An arginine on one strand of the target, a DUF1934 domain-containing protein, stands out among the leucines and aromatic residues of the site, where it hydrogen-bonds to the backbone of a 67-residue minibinder. The complexes described here are predicted, and every effect on binding is computed from them rather than measured.

Target sequence: MQKNATVQIKGTQKYPEGQEDQQELLTFGKFYERNGVFYVVYKEEGKNTTDLGEVTTFITIKAGAVILNRKGAVDLTQEFRKGILNNSIYTTCYGKLWLSVLPHKVESDLTVHGGRISLEYDLFVDDKLVSHNGLSVNVKEDIP

Starting binder: MRKLSVLEELGRIVAFFFNFPLFSRRVRWYVNGRELSPEELEARQEAMLASFKRLMAEYQEEKAEEQ

Predicted complex (target, then binder):
Amino acid sequence: MQKNATVQIKGTQKYPEGQEDQQELLTFGKFYERNGVFYVVYKEEGKNTTDLGEVTTFITIKAGAVILNRKGAVDLTQEFRKGILNNSIYTTCYGKLWLSVLPHKVESDLTVHGGRISLEYDLFVDDKLVSHNGLSVNVKEDIP
Amino acid sequence: MRKLSVLEELGRIVAFFFNFPLFSRRVRWYVNGRELSPEELEARQEAMLASFKRLMAEYQEEKAEEQ
């Protein structure tokens, strides 16, 4: 059964020249568990001045793996396993990019009431290192 | 300053879009610890989208020429 949830997402990017960017987003979505696997679902809407419309994000959390799916204005399926280089195709209406991630941290601490997912990974485009990224997701079920 | 290649510039934009696929108006953005003002954020988002469109076209042309 999907539960209403508050989802806080923090992202970081550290570039080779040393600049570090950080972003935070608070949004609402769904959270549920089935057979030891956790699912987080949320939707993002672009500003009226962008061509990118809407994207729905699905995060699947298993033992030792996190899978990020995006559907809509962006299509992406990316698996994260610590130490495993994994490829993906990032598809937009402007074209496709071939991406890879090499995760150094894939951790979660979740119950049926929520918790935290933490990722740290190197991002590659066409086999070239772009940035060192972090993604932290905190989920809390909403109590009626 | 060294001119960045198409791939390098595009990669910096994708590094953000990978974590946050769209410019939500509720996103807060910090550069080296300083939070961008609403005006700075909007200007950055508009510039990034325009650059993304241009760089994707250039990238696809480069990939086609390498065949």
């Amino acid at each position: 059964m999907q539960k209403n949830a508050t989802v806080q997402i923090k992202g970081t990017q550290k570039y080779p020249e040393g600049q570090e960017d950080q972003q935070e987003l608070l949004t609402f979505g769904k959270f549920y568990e089935r057979n030891g696997v956790f699912y987080v679902v949320y939707k993002e809407e672009g500003k009226n001045t962008t061509d990118l419309g809407e994207v729905t994000t699905f995060i699947t959390i298993k033992a030792g793996a996190v899978i990020l799916n995006r559907k809509g204005a962006v299509d992406l399926t990316q698996e994260f396993r610590k130490g495993i280089l994994n490829n993906s195709i990032y598809t937009t209406c402007y074209g496709k990019l071939w991406l890879s991630v090499l995760p150094h941290k894939v951790e979660s601490d979740l119950t049926v009431h929520g918790g935290r997912i933490s990722l740290e990974y190197d991002l590659f485009v066409d086999d070239k290192l772009v940035s060192h990224n972090g993604l932290s997701v905190n989920v809390k079920e909403d109590i009626p | 300053m060294r001119k960045l290649s198409v791939l390098e510039e595009l990669g910096r934009i994708v590094a953000f879009f990978f974590n946050f696929p769209l410019f939500s108006r509720r996103v807060r953005w910090y550069v080296n610890g300083r939070e961008l003002s609403p005006e700075e954020l909007e200007a950055r988002q508009e510039a990034m989208l325009a650059s993304f469109k241009r760089l994707m076209a250039e990238y696809q042309e480069e990939k086609a020429e390498e065949q």

That arginine, Arg70, meets the end of the binder's first helix at Phe18 and Asn19. The binder continues through a loop into a strand that pairs with target residues Glu20 to Glu24, and its second helix lies across the target's Tyr94 to Leu97.

Trial 1 combines F18W/E46W. Binder Phe18 sits among the target's Leu76, Phe80, Leu99, Val101 and Tyr121, while Glu46, in the second helix, has no steady partner. The ranking hardly moves, and the start remains the incumbent. Trp18 keeps the same neighbors and hydrogen-bonds to Tyr121, a gain perhaps offset by polar contacts lost elsewhere. Trp46 finds no lasting contact.

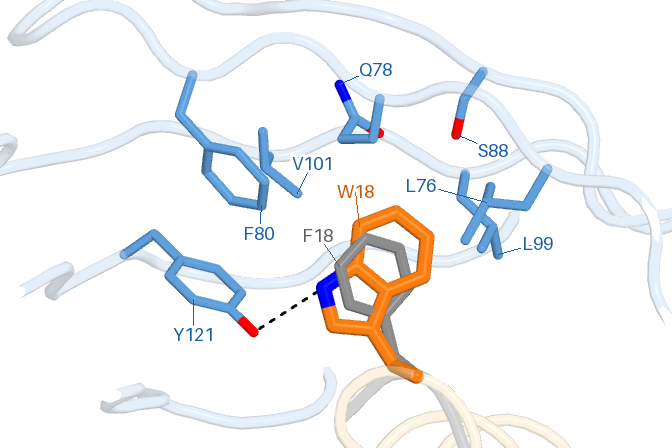
F18W, with the old side chain gray, the new one orange, and target residues including Phe80, Leu99 and Tyr121 blue. Only one of the repeated predictions is pictured each time, with dashes for its possible hydrogen bonds; only those that persist from model to model count as bonds in the text.

Trial 2 puts F18I into the same hydrophobic pocket. It is predicted to boost binding and is carried forward. Ile18 retains the backbone bond to Arg70 but touches less of the target, mainly Tyr121 and Leu123. A smaller side chain may fit more easily, though the contacts alone do not explain the gain.

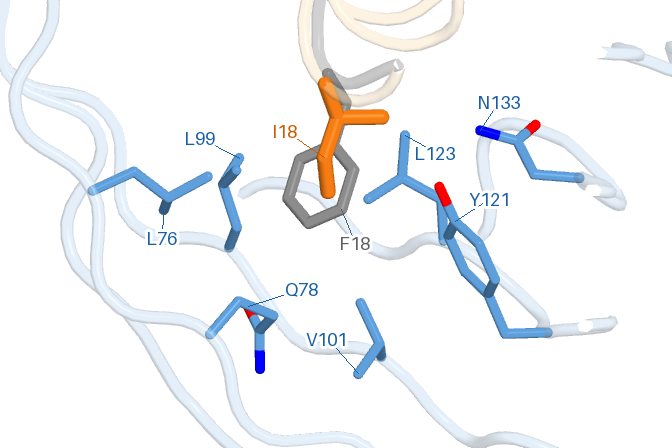
F18I amid target Leu99, Tyr121 and Leu123.

In trial 3, L22P replaces a loop leucine lying against target Glu44, Glu45, Glu54 and Val55. The change is computed to be neutral and is not kept. Proline turns to the target's Leu52 and Val74, apparently an even trade.

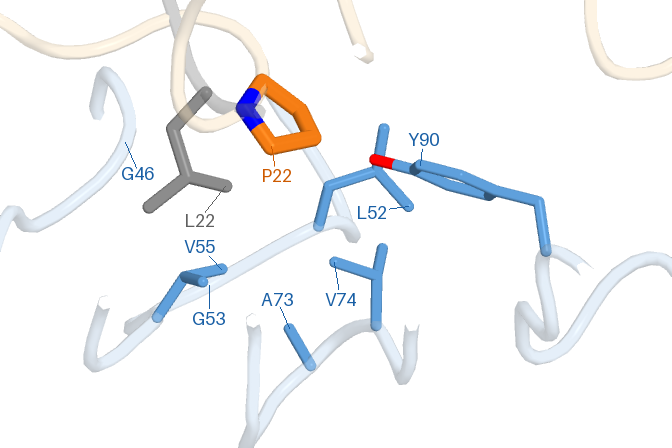
L22P near target Leu52, Val55 and Val74.

Trial 4, G11S/F17I, alters the first helix, where Gly11 grazes target Val125 and Val130 and Phe17 rests on target Tyr90. The pair ranks lower. Ser11 reaches Val130 and Ile17 stays on Tyr90, but binder Ile18 loses target Tyr121. The helix may have shifted, and either change could be responsible.

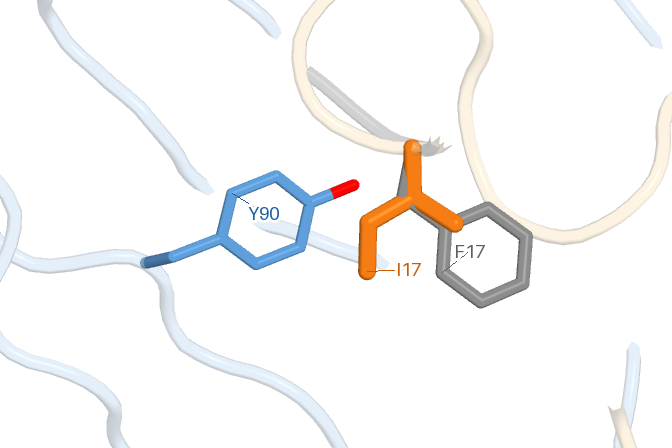
F17I beside target Tyr90.

Trial 5 is N19L/V27Y. Binder Asn19 hydrogen-bonds to target Tyr121 and the backbone of Gly134, and the loop's Val27 touches target Gln23. The combination is computed to be unfavorable. Leu19 contacts target Leu68 and Leu135, and Tyr27 lies on target Leu25. Losing the asparagine's hydrogen bonds is a plausible cost, though the pair cannot establish it.

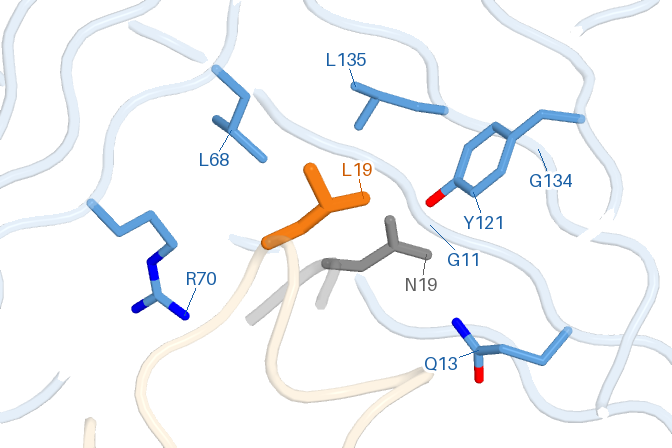
N19L among target Leu68, Arg70, Tyr121 and Leu135.

Trial 6 changes that asparagine alone, with N19M, which is predicted to diminish binding. Methionine also reaches Leu68 and Leu135 and preserves the backbone bond to Arg70, but the bonds to Tyr121 and Gly134 disappear. Nonpolar contact seems a poor substitute for them.

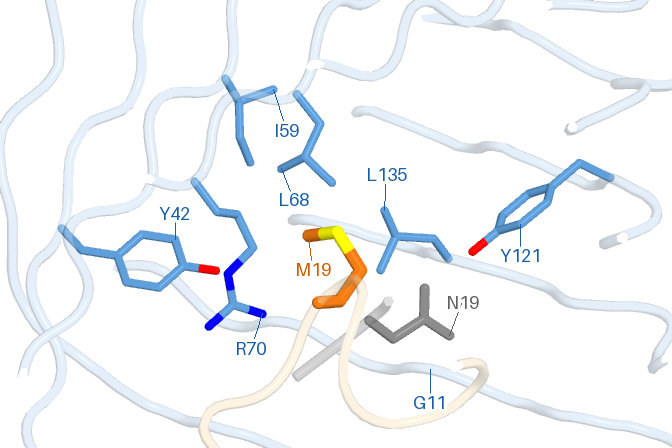
N19M with target Leu68, Tyr121 and Leu135.

F52Y, in trial 7, adds a hydroxyl to a second-helix ring resting on target Thr92 and Tyr94. It ranks level with the incumbent, which stays. Tyr52 keeps both neighbors and hydrogen-bonds to Thr92, perhaps only repaying the cost of taking the hydroxyl out of water.

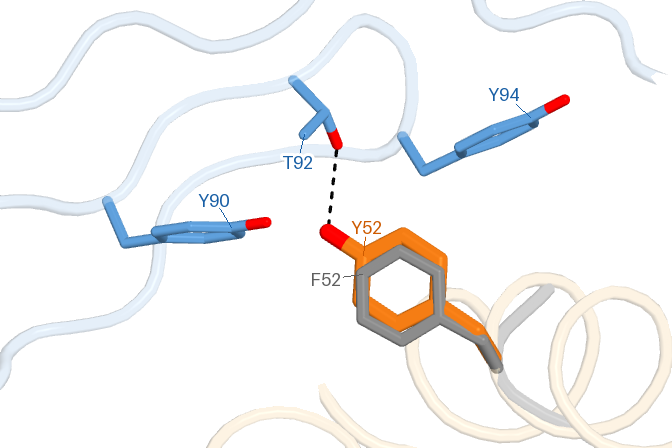
F52Y beside target Tyr90, Thr92 and Tyr94.

Trial 8 repeats that change within A15E/F52Y. Ala15, in the first helix, touches target Gln13 and bonds through its backbone to target Asn133. This variant ranks lower. Glu15 hydrogen-bonds to Gln13, but the Asn133 bond goes, as does binder Asn19's bond to Gly134. Since F52Y alone is neutral, the glutamate is the likely cause, possibly through crowding.

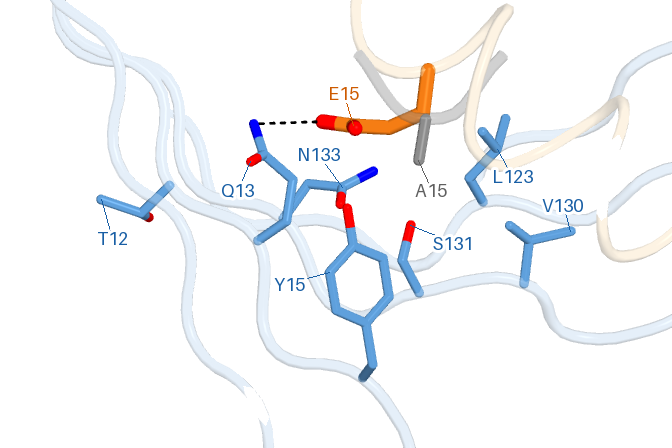
A15E among target Gln13, Leu123 and Asn133.

Trial 9, L22K, returns to the loop leucine beside target Glu44 and Glu45. The change is computed to be favorable and joins F18I in the incumbent. Lys22 still lies along both glutamates, hydrogen-bonds to the Glu45 backbone and forms a salt bridge with target Asp51. A positive charge probably suits this acidic patch.

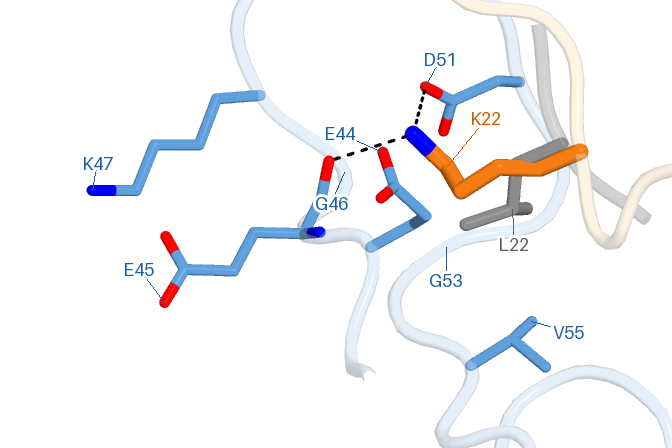
L22K near target Glu44, Glu45 and Asp51.

In trial 10, L49F/M56K alters the second helix. Leu49 touches target Thr50 to Leu52, and Met56 covers target Tyr94 to Leu97. The pair ranks far lower. Phe49 keeps the same partners, whereas Lys56 bonds to the target's Lys96 backbone and gives up Leu97. Charge on a nonpolar surface is my suspect, although the bulk of Phe49 cannot be excluded.

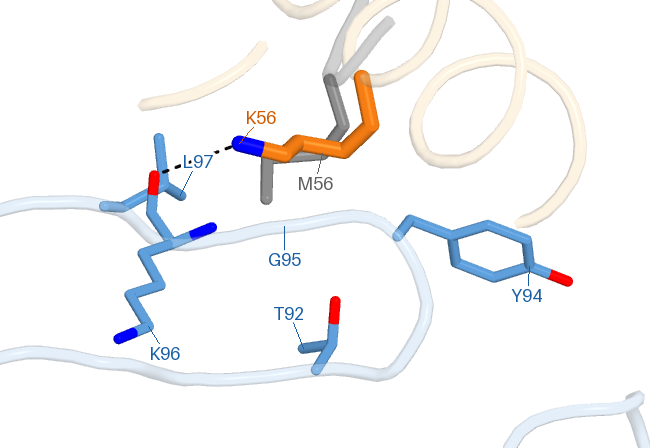
M56K alongside target Tyr94, Gly95, Lys96 and Leu97.

Trial 11, F17W, enlarges the ring that now contacts target Leu52 and Tyr90. It is predicted to diminish binding. Trp17 keeps both partners, but binder Val14 loses target Leu97 and binder Phe52 loses target Leu52, suggesting that the indole displaces its neighbors.

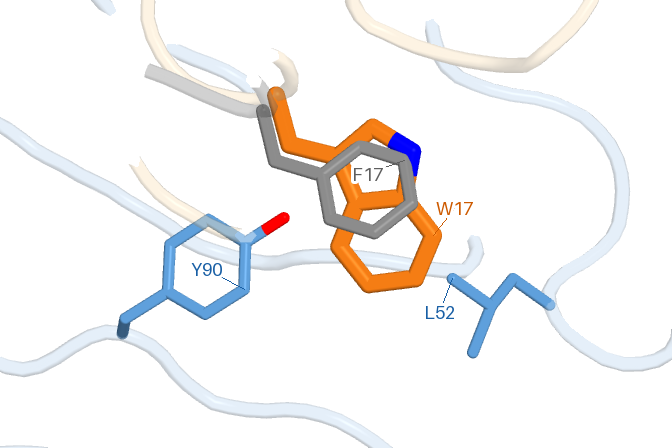
F17W with target Leu52 and Tyr90.

Trial 12 brings L7I/A15H to the first helix. Leu7 lies against target Val125, Asp126 and Lys128, while Ala15 now only brushes the surface around target Gln13. The result is computed to be unfavorable. Ile7 keeps its partners and His15 hydrogen-bonds to target Gln13 and Tyr15, yet second-helix contacts slip. Crowding at position 15 would fit, but is not isolated here.

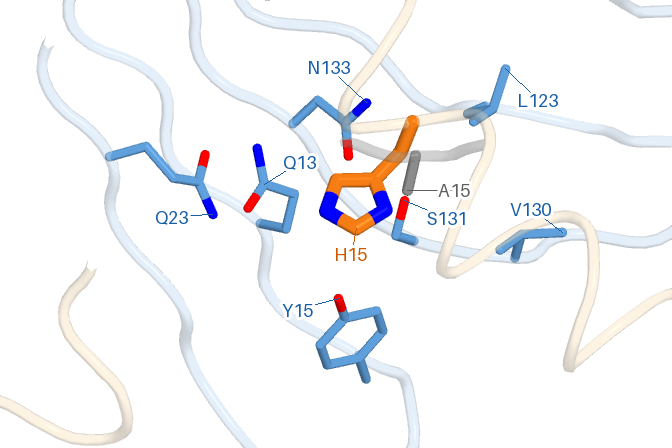
A15H near target Gln13, Tyr15 and Asn133.

Trial 13 makes F20Y in the loop, where the ring lies over target Ile9, Lys10, Gly11, Gln23 and Leu25. Tyrosine ranks lower, despite new hydrogen bonds to the backbone of Ile9, Gly11 and Gln23. The contacts give no clear reason, though burying a hydroxyl against these strands may cost more than it returns.

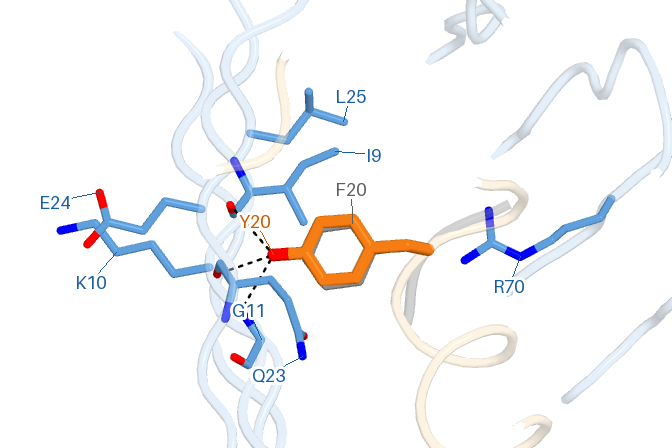
F20Y over target Ile9, Gly11, Gln23 and Leu25.

In trial 14, Y59E replaces a second-helix tyrosine that leans on target Leu97 and Asp126. The change is computed to be unfavorable. Glu59 loses that packing and puts a negative charge near Asp126, and both effects probably contribute.

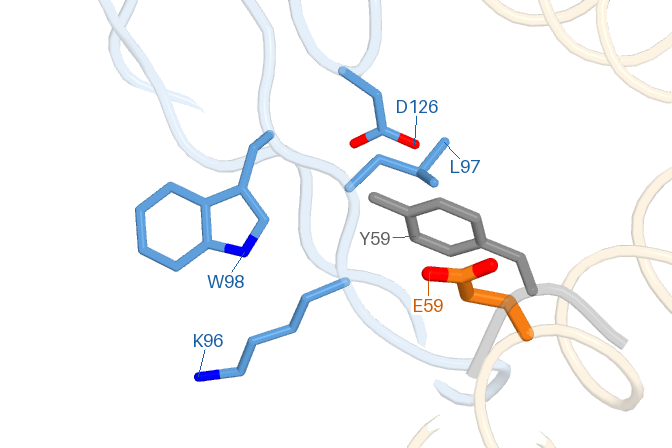
Y59E beside target Leu97 and Asp126.

Trial 15, N19Q, lengthens the amide that bonds to target Tyr121 and Gly134. Predicted binding is essentially unchanged, so asparagine stays. Glutamine preserves those bonds and adds one to target Gln13, which suggests that polarity matters more here than exact length.

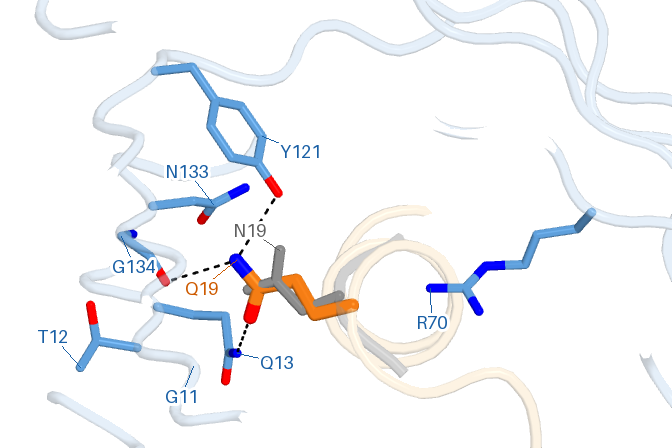
N19Q among target Gln13, Arg70, Tyr121 and Gly134.

Trial 16 combines L7Y/F17D, replacing the leucine on target Val125, Asp126 and Lys128 and the ring on target Leu52 and Tyr90. The pair is predicted to diminish binding sharply. Tyr7 retains only Lys128, and Asp17 hydrogen-bonds to Tyr90 but leaves Leu52. Lost nonpolar contact at either position could account for the drop.

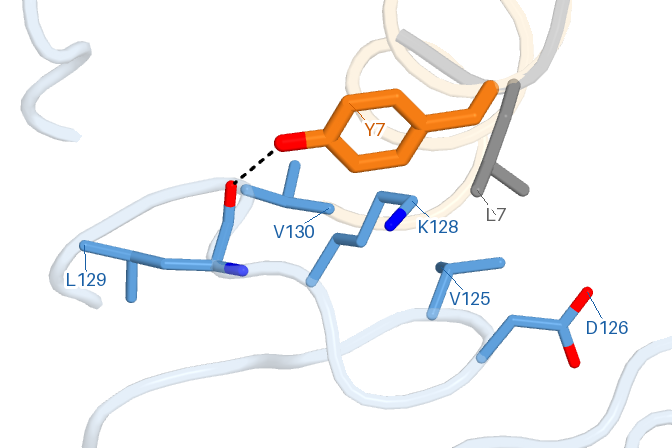
L7Y near target Val125, Asp126 and Lys128.

With N19E, trial 17 puts an acid in place of the amide bonded to target Tyr121 and Gly134. It ranks about the same and is not adopted. The glutamate loses Gly134 but bonds to the target's Tyr121, Gln13 and Thr12 backbone, apparently enough to compensate.

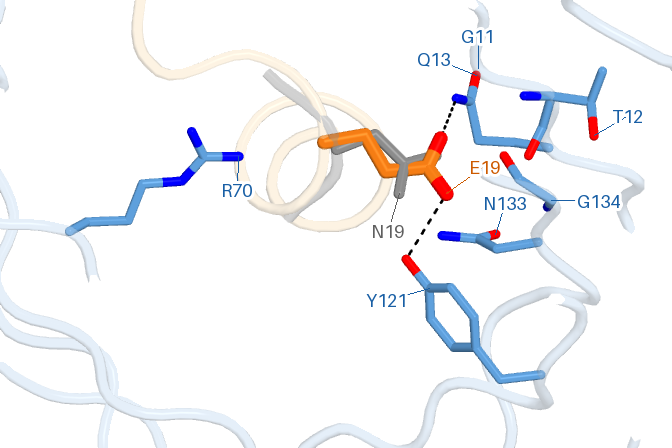
N19E among target Thr12, Gln13 and Tyr121.

Trial 18, Y59M, revisits the tyrosine on target Leu97 and Asp126. Methionine ranks lower. It holds Leu97 but not Asp126, and binder Val14 and Gln60 lose packing, as they do with glutamate here. Because an uncharged replacement also suffers, the tyrosine itself seems to matter.

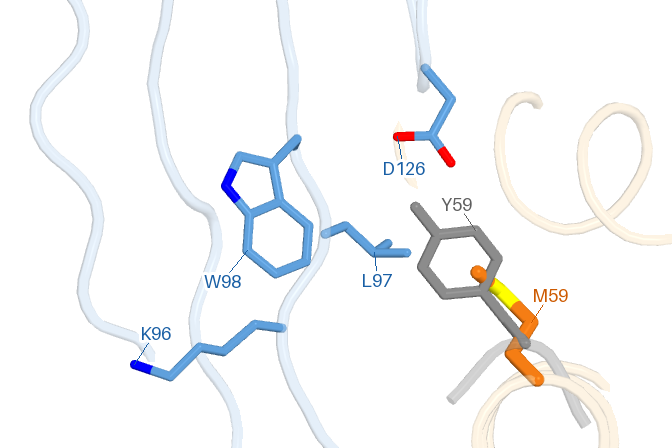
Y59M beside target Leu97 and Asp126.

Trial 19 is L7A/V27L. Binder Leu7 contacts target Val125, Asp126 and Lys128, and binder Val27 contacts target Gln23 and Leu25. The pair is predicted to boost binding and is kept. Ala7 touches only Asp126 and Leu27 only Leu25, while binder Arg12 gains target Val130 and binder Val14 gains target Tyr90. The first helix may settle better, but neither change can be credited alone.

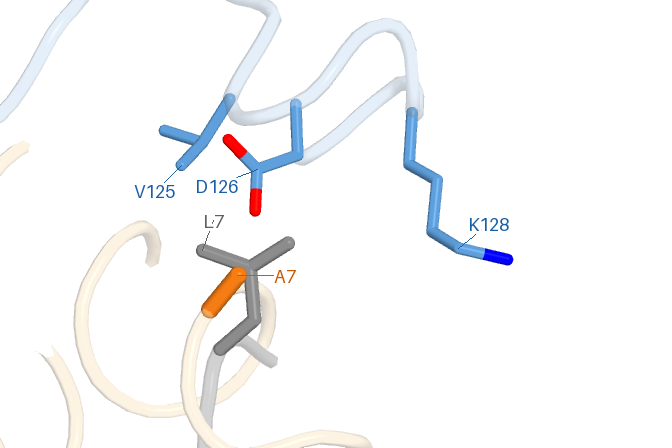
L7A with target Val125, Asp126 and Lys128.

The best design of the series carries L7A/F18I/L22K/V27L. It ranks far higher than the start, and its interface is predicted with confidence.

Final binder: MRKLSVAEELGRIVAFFINFPKFSRRLRWYVNGRELSPEELEARQEAMLASFKRLMAEYQEEKAEEQ

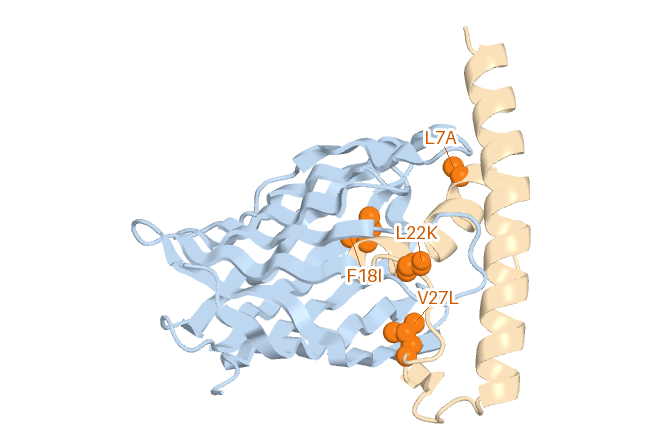
The final complex, with the target pale blue, the binder pale orange and side chains that differ from the start as orange spheres.

The predictions favor a binder whose first helix presents its backbone to target Arg70, with a compact hydrophobic residue such as isoleucine at position 18 and a polar partner for target Tyr121 at 19, whether asparagine, glutamine or glutamate. Phenylalanine is preferred at the flanking positions 17 and 20, and position 15 probably needs to stay small. Lysine at 22 suits the acidic patch, although its partners vary: in the final model, target Asp51 pairs with binder Lys53 instead. Alanine at 7 and leucine at 27 are supported only together.

In the second helix, the models favor tyrosine at 59, accept phenylalanine or tyrosine at 52, and suggest keeping Leu49 and Met56. The binder's strand pairing from Arg28 to Asn32 persists but is untested. The changes to avoid are nonpolar side chains at 19, a larger ring at 17, a hydroxyl at 20, an acid near target Asp126 and, less certainly, charge at 17 or 56. An added hydrogen bond is by itself a poor guide to predicted binding here, since many lower-ranking variants make one.